# Designing a Minibinder for a DUF465 Domain-Containing Protein

The surface at stake is a long helical face of a DUF465 domain-containing protein from Paenisporosarcina; the sequence shown may be one domain of it. A stripe of hydrophobic side chains runs along this face, flanked by charged ones, most of them basic. The binder is a 90-residue minibinder whose two helices, joined by a loop, lay along the stripe. Every pose and every outcome below was computed by a structure prediction model; nothing was measured at the bench.

Target: MSFFSKIFEAKNRRKTDRSIEQYNTKHGRLMSQVSEYEMIEKIDPTAEALILKRQLMKEKIILIERERNQLIQQLQTYIAKHKPASNSRYHVMLNKLNK

Starting design: MSRSSRAKRRARRELRAAERRVRELKRELRELRREVEALPFPVEEDDDDDDDDDDRAEILRELIREIDADLQILDQYEEFLRIVRRELSS

Predicted structure:
């Protein structure tokens, strides 16, 4: 039984005064349903937990991208400083890199 | 053992360690992707057909797209590491 089903089942109540209570209950029920739905959507723990878990992994991915860019920069700096032959392994390596 | 050879062996070890870290992160992302795909949607009921369910589905689809983009980045970096390690070996 889902969390939503428990909320909807908790809404059943005995009825005592048909004409006035039906009007007040219908309006109050609509406002209660909207409020509960907004609260549940704001705190959906399953989707938000997985989004946060991915966000943590994203920090690791950003560090990995920085490592890649640093290695490319080091290779480019080495080539500029030492000016190896254009067919050297350093130029071959830079050409093979997926930018 | 010469200083140059020792430095190359250390660099290759570090590149292999980086490859392992990338593989581990890819495994974690694939598992997360499976967890997202396995999330149950509520069984459709007549009074539960509103925009909130569509919004959740779109959020989860966007999360999968983001995970797939992350995996592509890691695939590119893994290939980069293999290329560099291979060039250092010869």
């Amino acid at each position: 039984m889902s969390f939503f089903s428990k909320i909807f089942e908790a809404k059943n109540r005995r009825k005592t005064d048909r004409s006035i209570e039906q009007y007040n209950t219908k309006h109050g029920r609509l406002m209660s349903q909207v409020s509960e739905y907004e609260m549940i959507e704001k705190i959906d723990p399953t989707a938000e937990a997985l989004i946060l878990k991915r966000q943590l992994m994203k920090e690791k991915i950003i560090l990995i991208e920085r490592e890649r860019n640093q290695l490319i920069q080091q290779l480019q700096t080495y080539i500029a400083k030492h000016k190896p032959a254009s067919n050297s392994r350093y130029h071959v390596m830079l050409n093979k890199l997926n930018k | 053992m010469s200083r140059s050879s020792r430095a190359k062996r250390r660099a290759r070890r570090e590149l292999r360690a980086a490859e392992r870290r990338v593989r581990e992160l890819k495994r974690e992302l694939r598992e997360l992707r499976r967890e997202v795909e396995a999330l149950p949607f509520p069984v459709e009921e007549d009074d539960d057909d509103d925009d909130d369910d569509d919004d959740r589905a779109e959020i989860l689809r966007e999360l999968i797209r983001e995970i797939d983009a992350d995996l592509q980045i890691l695939d590119q970096y893994e290939e980069f590491l293999r290329i560099v390690r291979r060039e250092l070996s010869s």

In the starting design, helix 1 of the binder set Leu25, Leu29, Leu32 and Val36 against a target patch that included Leu50, Met57 and Ile61, while its Glu28 and Glu35 paired with target Lys60 and Lys53. Helix 2 laid Leu63 on target Leu50, Ile51 and Arg54, and both Glu66 and Asp70 formed salt bridges with Arg54. Farther along, binder Phe80 covered target Leu71, Ile72 and Leu97. This design was the first parent. A substitution was carried forward only if it was predicted to improve on the parent.

## Round 1: L63W/E66Y/V84L/E87W

All four positions lie on helix 2. Leu63 packed on target Leu50, Ile51 and Arg54; Glu66 formed a salt bridge with Arg54; Val84 only grazed Met93 and Leu97; and Glu87 packed on Met93 and paired with Lys96.

With all four in place, the complex was predicted to be less stable, so the parent stayed. The model settled on no reliable pose, leaving no new contacts to read. Two acidic residues facing basic target residues had been lost, a likely part of the cost, but the four effects cannot be separated.

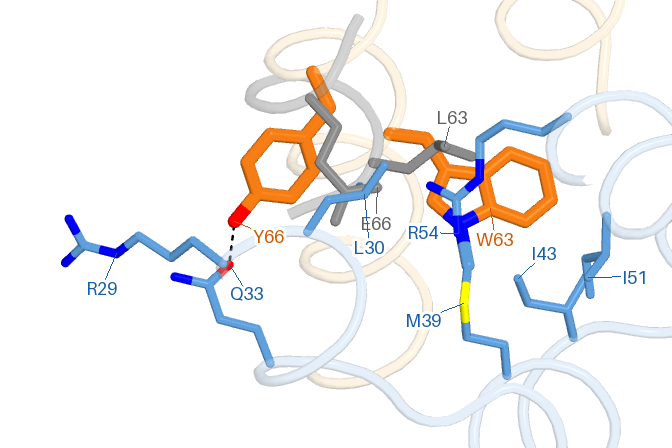
Close-up of L63W and E66Y, with the old side chains gray, the new ones orange and target residues, including Ile51 and Arg54, blue. Dashes in these pictures mark polar contacts in a single prediction; only those that persist from model to model count as bonds in the text.

## Round 2: L63I

This round changed Leu63 alone, the helix 2 residue resting on target Leu50, Ile51 and Arg54.

Computationally, the binder carrying L63I bound unfavorably compared with the parent, which was kept. The pose was again too uncertain to interpret. Isoleucine is as hydrophobic as leucine and the same size, but branches differently, so side-chain shape may matter here; the contacts cannot confirm it.

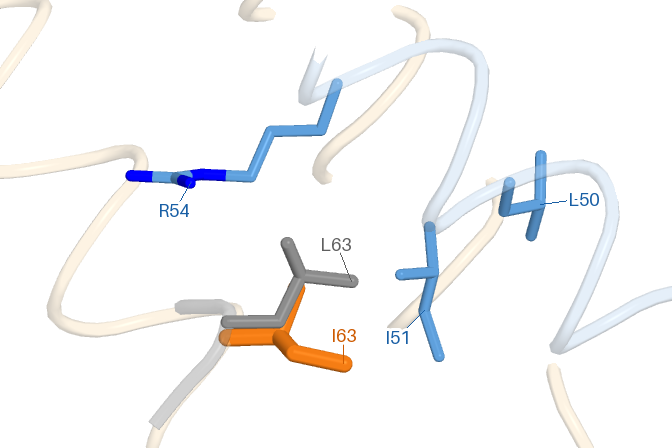
Close-up of L63I with target residues Leu50, Ile51 and Arg54.

## Round 3: E45R

Glu45 sits in the binder's connecting loop, where it had no steady contact with the target. The substitution reversed its charge.

E45R was predicted to be binding-neutral, and the parent stood. Arg45 touched nothing on the target either, which probably explains the result. Elsewhere, binder Glu87 now packed on target Arg89, while Phe80 let go of Ile72.

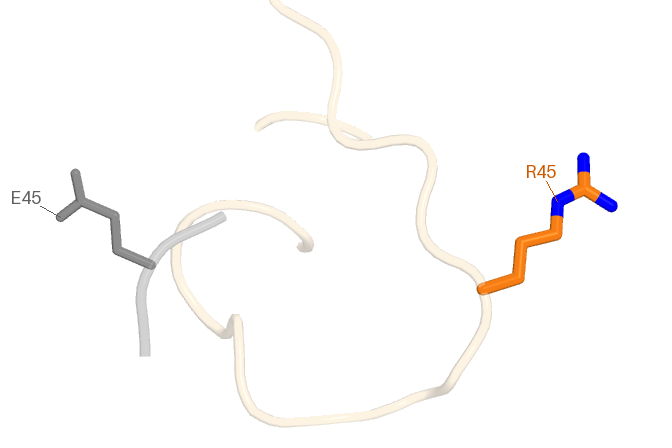
Close-up of E45R, the old binder laid onto the new pose, with no target residue close enough to be drawn.

## Round 4: D52N

Asp52, at the beginning of helix 2, also lacked a steady target contact. Asparagine is nearly the same size but carries no charge.

With D52N, binding to the target held steady, per the model, and the parent was retained. Asn52 made no steady contact, so removing a charge there likely had little to act on. The only change noted was Glu87 packing on target Arg89.

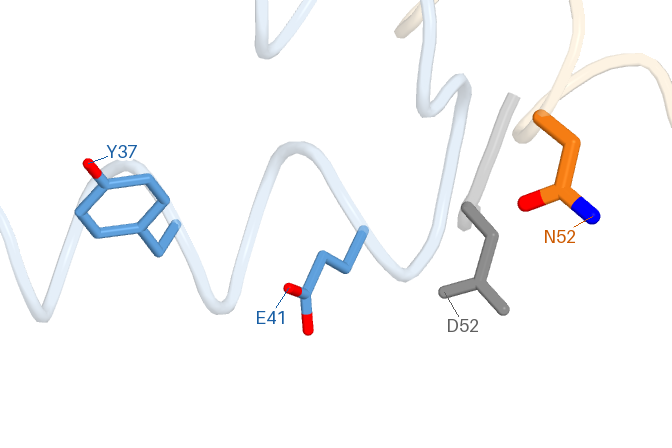
Close-up of D52N with target residues Tyr37 and Glu41.

## Round 5: E35R

Glu35, on helix 1, packed on target Leu50 and formed a salt bridge with Lys53. Arginine put a positive charge in its place.

What E35R did to predicted binding, relative to the parent, was essentially nothing, and it was not carried forward. Arg35 still packed on Leu50 but now sat close to Lys53, a like charge. The pose shifted, and binder Leu25 lost its packing on Met57. These contacts look worse on paper, and they do not explain why the swap cost nothing.

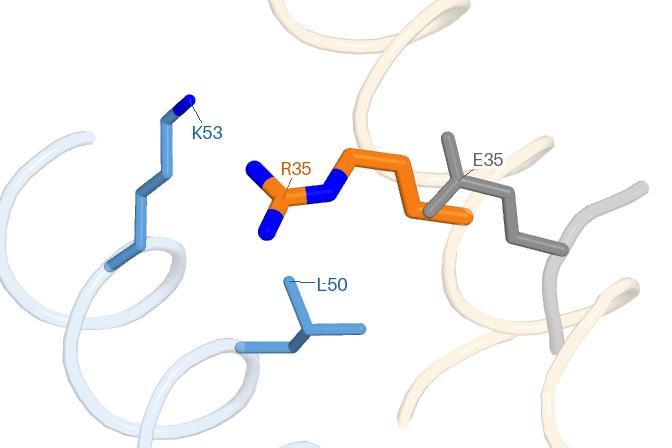
Close-up of E35R with target residues Leu50 and Lys53.

## Round 6: R21L

Arg21, on helix 1, formed a salt bridge with target Glu67. Leucine offered a hydrophobic side chain instead.

With R21L in the binder, the complex was expected to be less stable, and the parent remained. No trustworthy pose emerged. The likeliest reason is that leucine, being uncharged, cannot pair with Glu67.

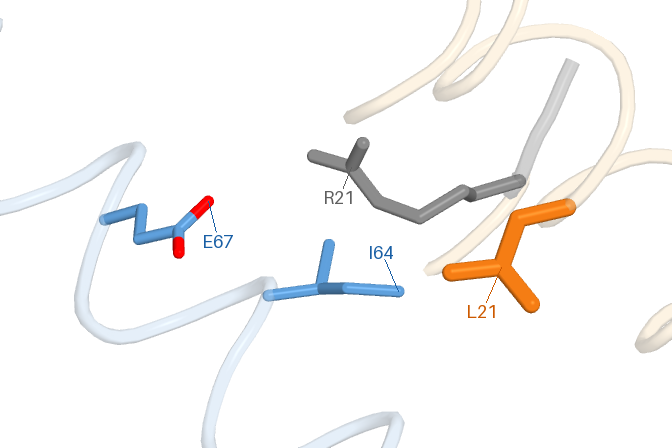
Close-up of R21L with target residues Ile64 and Glu67.

## Round 7: E87Q

Glu87, near the end of helix 2, packed on target Met93, formed a salt bridge with Lys96 and made a hydrogen bond to Arg89 through its backbone. Glutamine keeps the size and polarity but drops the charge.

The E87Q binder was computed to bind unfavorably compared with the parent, which held its place. The new pose could not be read with confidence. Since charge is the main difference, losing the attraction to Lys96 is a reasonable explanation.

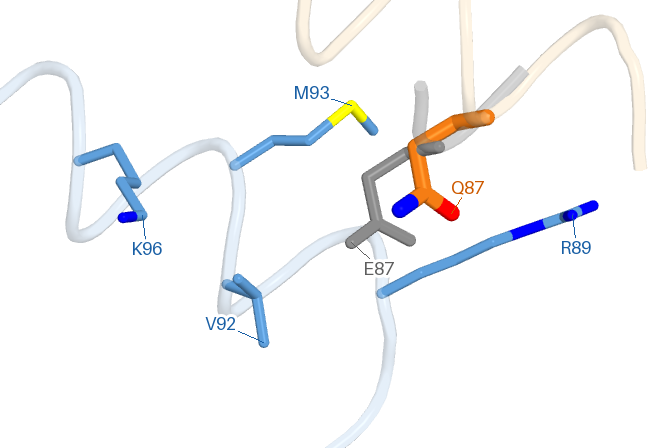
Close-up of E87Q with target residues including Arg89, Met93 and Lys96.

## Round 8: R56A

Arg56, early in helix 2, formed a salt bridge with target Asp44. Alanine removed both the charge and most of the side chain.

R56A was predicted to be a loss for binding and was dropped. The model gave no dependable view of the altered interface, but alanine cannot replace the pairing with Asp44, which probably accounts for at least some of the drop.

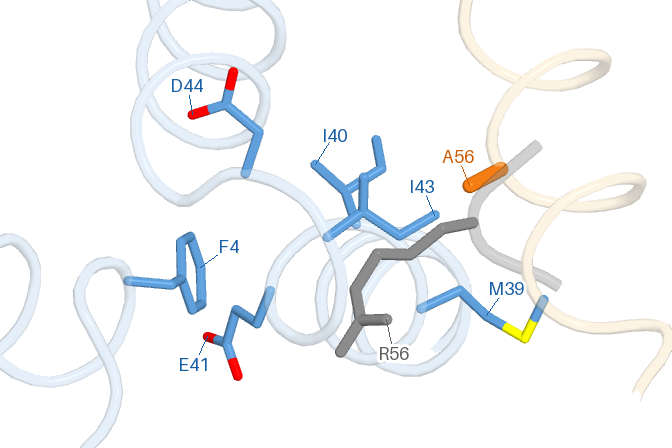
Close-up of R56A with target residues including Ile40, Ile43 and Asp44.

## Round 9: L29Y

Leu29, midway along helix 1, packed on target Met57. Tyrosine is larger and aromatic, with a polar hydroxyl group.

With L29Y, binding to the target rose, per the model, and this binder became the new parent. Tyr29 packed on both Met57 and Ile61, and binder Ile73 also reached Ile61, although Leu25 and Glu28 gave up their packing on Met57. The larger side chain probably covered more of the hydrophobic stripe.

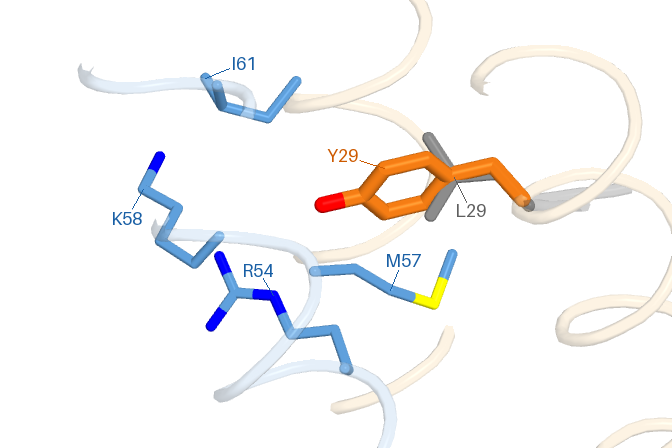
Close-up of L29Y with target residues Arg54, Met57, Lys58 and Ile61.

## Round 10: S4A

Ser4, near the start of helix 1, had no steady target contact. Alanine removed its hydroxyl group.

Relative to the Tyr29 parent, S4A was predicted to change binding essentially not at all, so that parent stayed. The pose shifted, yet Ala4 still made no steady contact, which fits the flat result.

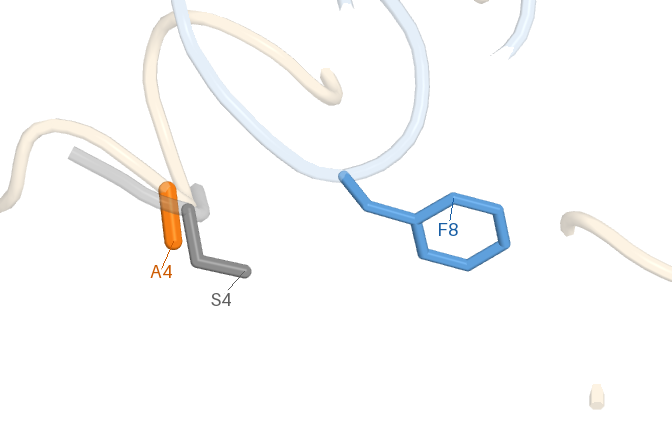
Close-up of S4A, the old binder laid onto the new pose, with target residue Phe8.

## Round 11: L39K

Leu39, in the loop just after helix 1, packed on target Thr46, Ala47 and Leu50. Lysine brought length and a positive charge.

With L39K, the complex was predicted to be as stable as before, and the parent was kept. Lys39 formed a salt bridge with Asp44 and a hydrogen bond to Thr46 while still packing on Leu50. Elsewhere, binder Leu25, Asp55 and Ile59 gained packing on target Met57, Ile43 and Ile40, respectively. The new polar contacts may simply have offset the lost hydrophobic ones.

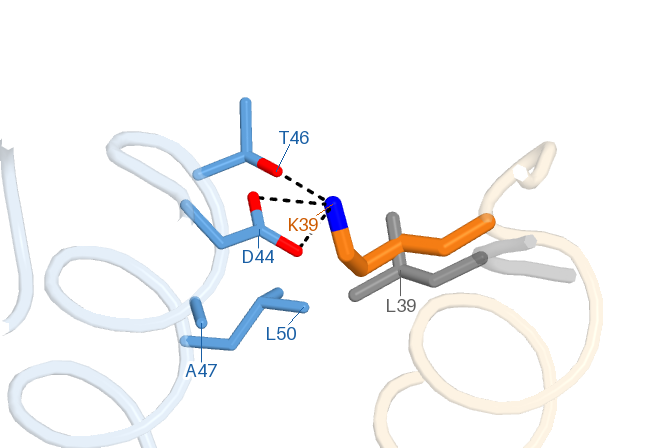
Close-up of L39K with target residues Asp44, Thr46, Ala47 and Leu50.

## Round 12: L25H

Leu25, on helix 1, packed only on target Lys60 in this parent. Histidine is more polar and has an aromatic ring.

Computationally, the binder carrying L25H bound comparably to the parent, which was left unchanged. His25 packed on Lys60 just as leucine had, so the preserved contact probably explains the tie.

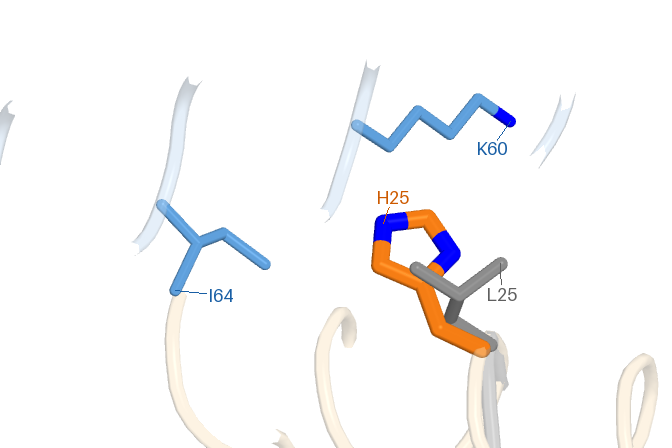
Close-up of L25H, the old binder laid onto the new pose, with target residues Lys60 and Ile64.

## Round 13: L32M/E35D/L60K/E87Q

On helix 1, Leu32 packed on target Leu50, Lys53, Arg54 and Met57, and Glu35 packed on Leu50 and paired with Lys53. On helix 2, Leu60 lay at the fringe near Ala47, and Glu87 packed on Met93.

This combination was predicted to be a large loss for binding, and the parent survived. No contacts could be assigned with confidence. E87Q had already been predicted to hurt on its own in the starting design, so it may have contributed here; the other three shares are unknown.

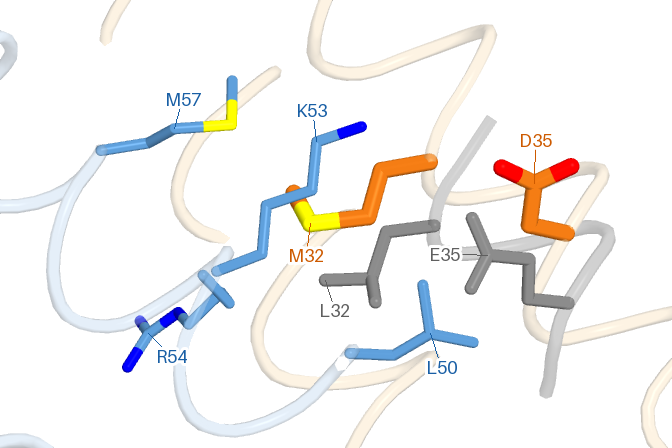
Close-up of L32M and E35D with target residues Leu50, Lys53, Arg54 and Met57.

## Round 14: Y77L

Tyr77, on helix 2, packed on target Ile64, Glu67 and Arg68 and formed a hydrogen bond to Glu67. Leucine is smaller and wholly nonpolar.

With Y77L, binding rose, per the model, and the substitution joined L29Y in a new parent. Leu77 packed on Ile64, Glu65 and Arg68 without the hydrogen bond. The pose shifted too: binder Leu25 regained Met57, Val84 reached Leu71, and the backbone of Ser90 bonded to Arg89. A nonpolar side chain may suit Ile64 better, though the shift could account for some of the gain.

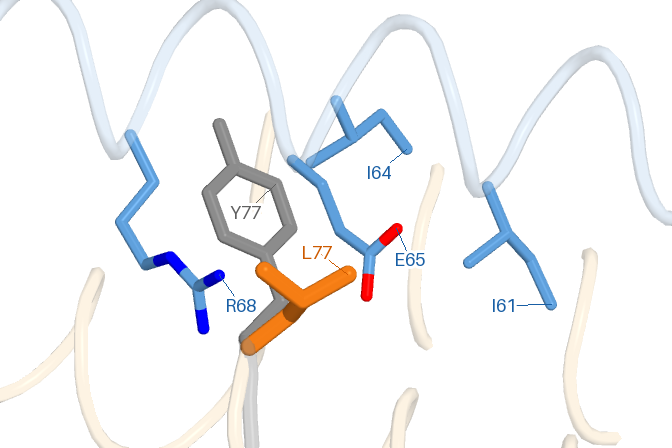
Close-up of Y77L, the old binder laid onto the new pose, with target residues Ile61, Ile64, Glu65 and Arg68.

## Round 15: S4A/A11M/R21K/L81F

Ser4, Ala11 and Arg21 lie on helix 1, and Leu81 on helix 2. None had a steady target contact in this parent, although Arg21 had paired with Glu67 in the starting design.

What the four substitutions did together to predicted binding, relative to the parent, was improve it, and all were carried forward. Ala4 packed on target His82; Met11 on Gln74, Leu75 and Tyr78; and Phe81 on Ile64, Arg68 and Leu71, while Lys21 paired with Glu67. Binder Lys8 also came to rest on Tyr78, though near the like charge of Lys83. Larger hydrophobic side chains at 11 and 81 plausibly helped, but no single change can take the credit.

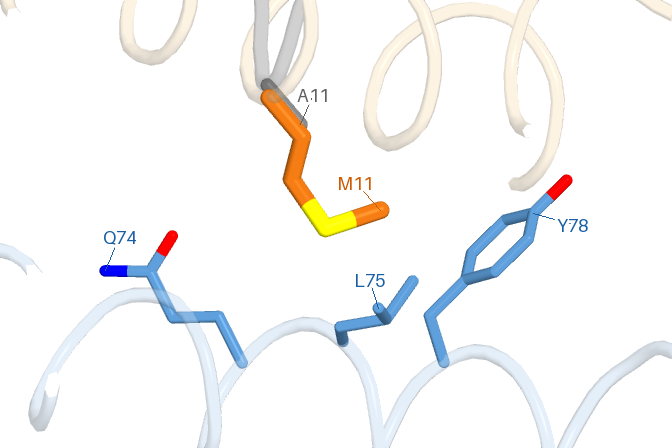
Close-up of A11M, the old binder laid onto the new pose, with target residues Gln74, Leu75 and Tyr78.

## Round 16: K8T

Lys8, near the start of helix 1, packed on target Tyr78 with its charge close to that of Lys83. Threonine is shorter and uncharged.

With K8T, the complex was predicted to be less stable, and the parent was retained. Thr8 made no steady contact. Nearby, Ala4 lost His82 and Met11 lost Gln74 and Leu75, despite new packing by Met11 and Phe80 on Leu71. Losing the long side chain's contact with Tyr78 probably outweighed any relief from the like charges.

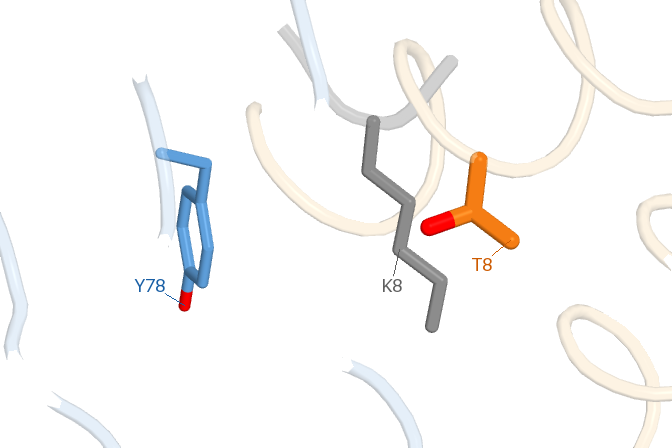
Close-up of K8T with target residue Tyr78.

## The final design

The overall best was the parent from Round 15, carrying S4A, A11M, R21K, L29Y, Y77L and L81F. It was predicted to bind far better than the starting design.

Final design: MSRASRAKRRMRRELRAAERKVRELKREYRELRREVEALPFPVEEDDDDDDDDDDRAEILRELIREIDADLQILDQLEEFFRIVRRELSS

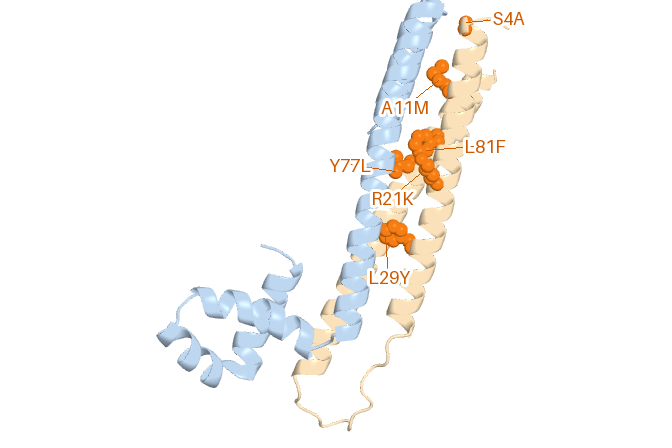
The whole final complex, with the target pale blue, the binder pale orange and the side chains that differ from the start shown as orange spheres.

## What this target wants from a binder

The predictions favor hydrophobic side chains fitted to the stripe from Leu50 to Tyr78 on the target. At binder position 29, tyrosine did better than leucine; at 77, leucine did better than tyrosine, so bigger is not always better. Leucine at 63 is worth keeping, since even isoleucine was predicted to hurt. Methionine at 11 and phenylalanine at 81 look promising, but their gain was shared with other changes.

Charge should answer charge. The predictions favor glutamate at 87, near basic Arg89 and Lys96, and a positive residue at 21, facing Glu67. Arginine at 56 mattered in the starting design, though its contact with Asp44 is absent from the final pose. Lysine at 8 seems to earn its place by packing on Tyr78, despite the basic neighbor. Glu66 and Asp70 still pair with Arg54 in the final model, but neither was tested alone.

Positions 4, 25, 35, 39, 45 and 52 tolerated the single changes tried, in the parents where they were tried. That tolerance may not last: Asp52 pairs with target Lys11 in the final pose. Above all, the predictions advise against removing a charge that has a partner, or trimming a side chain that covers the stripe.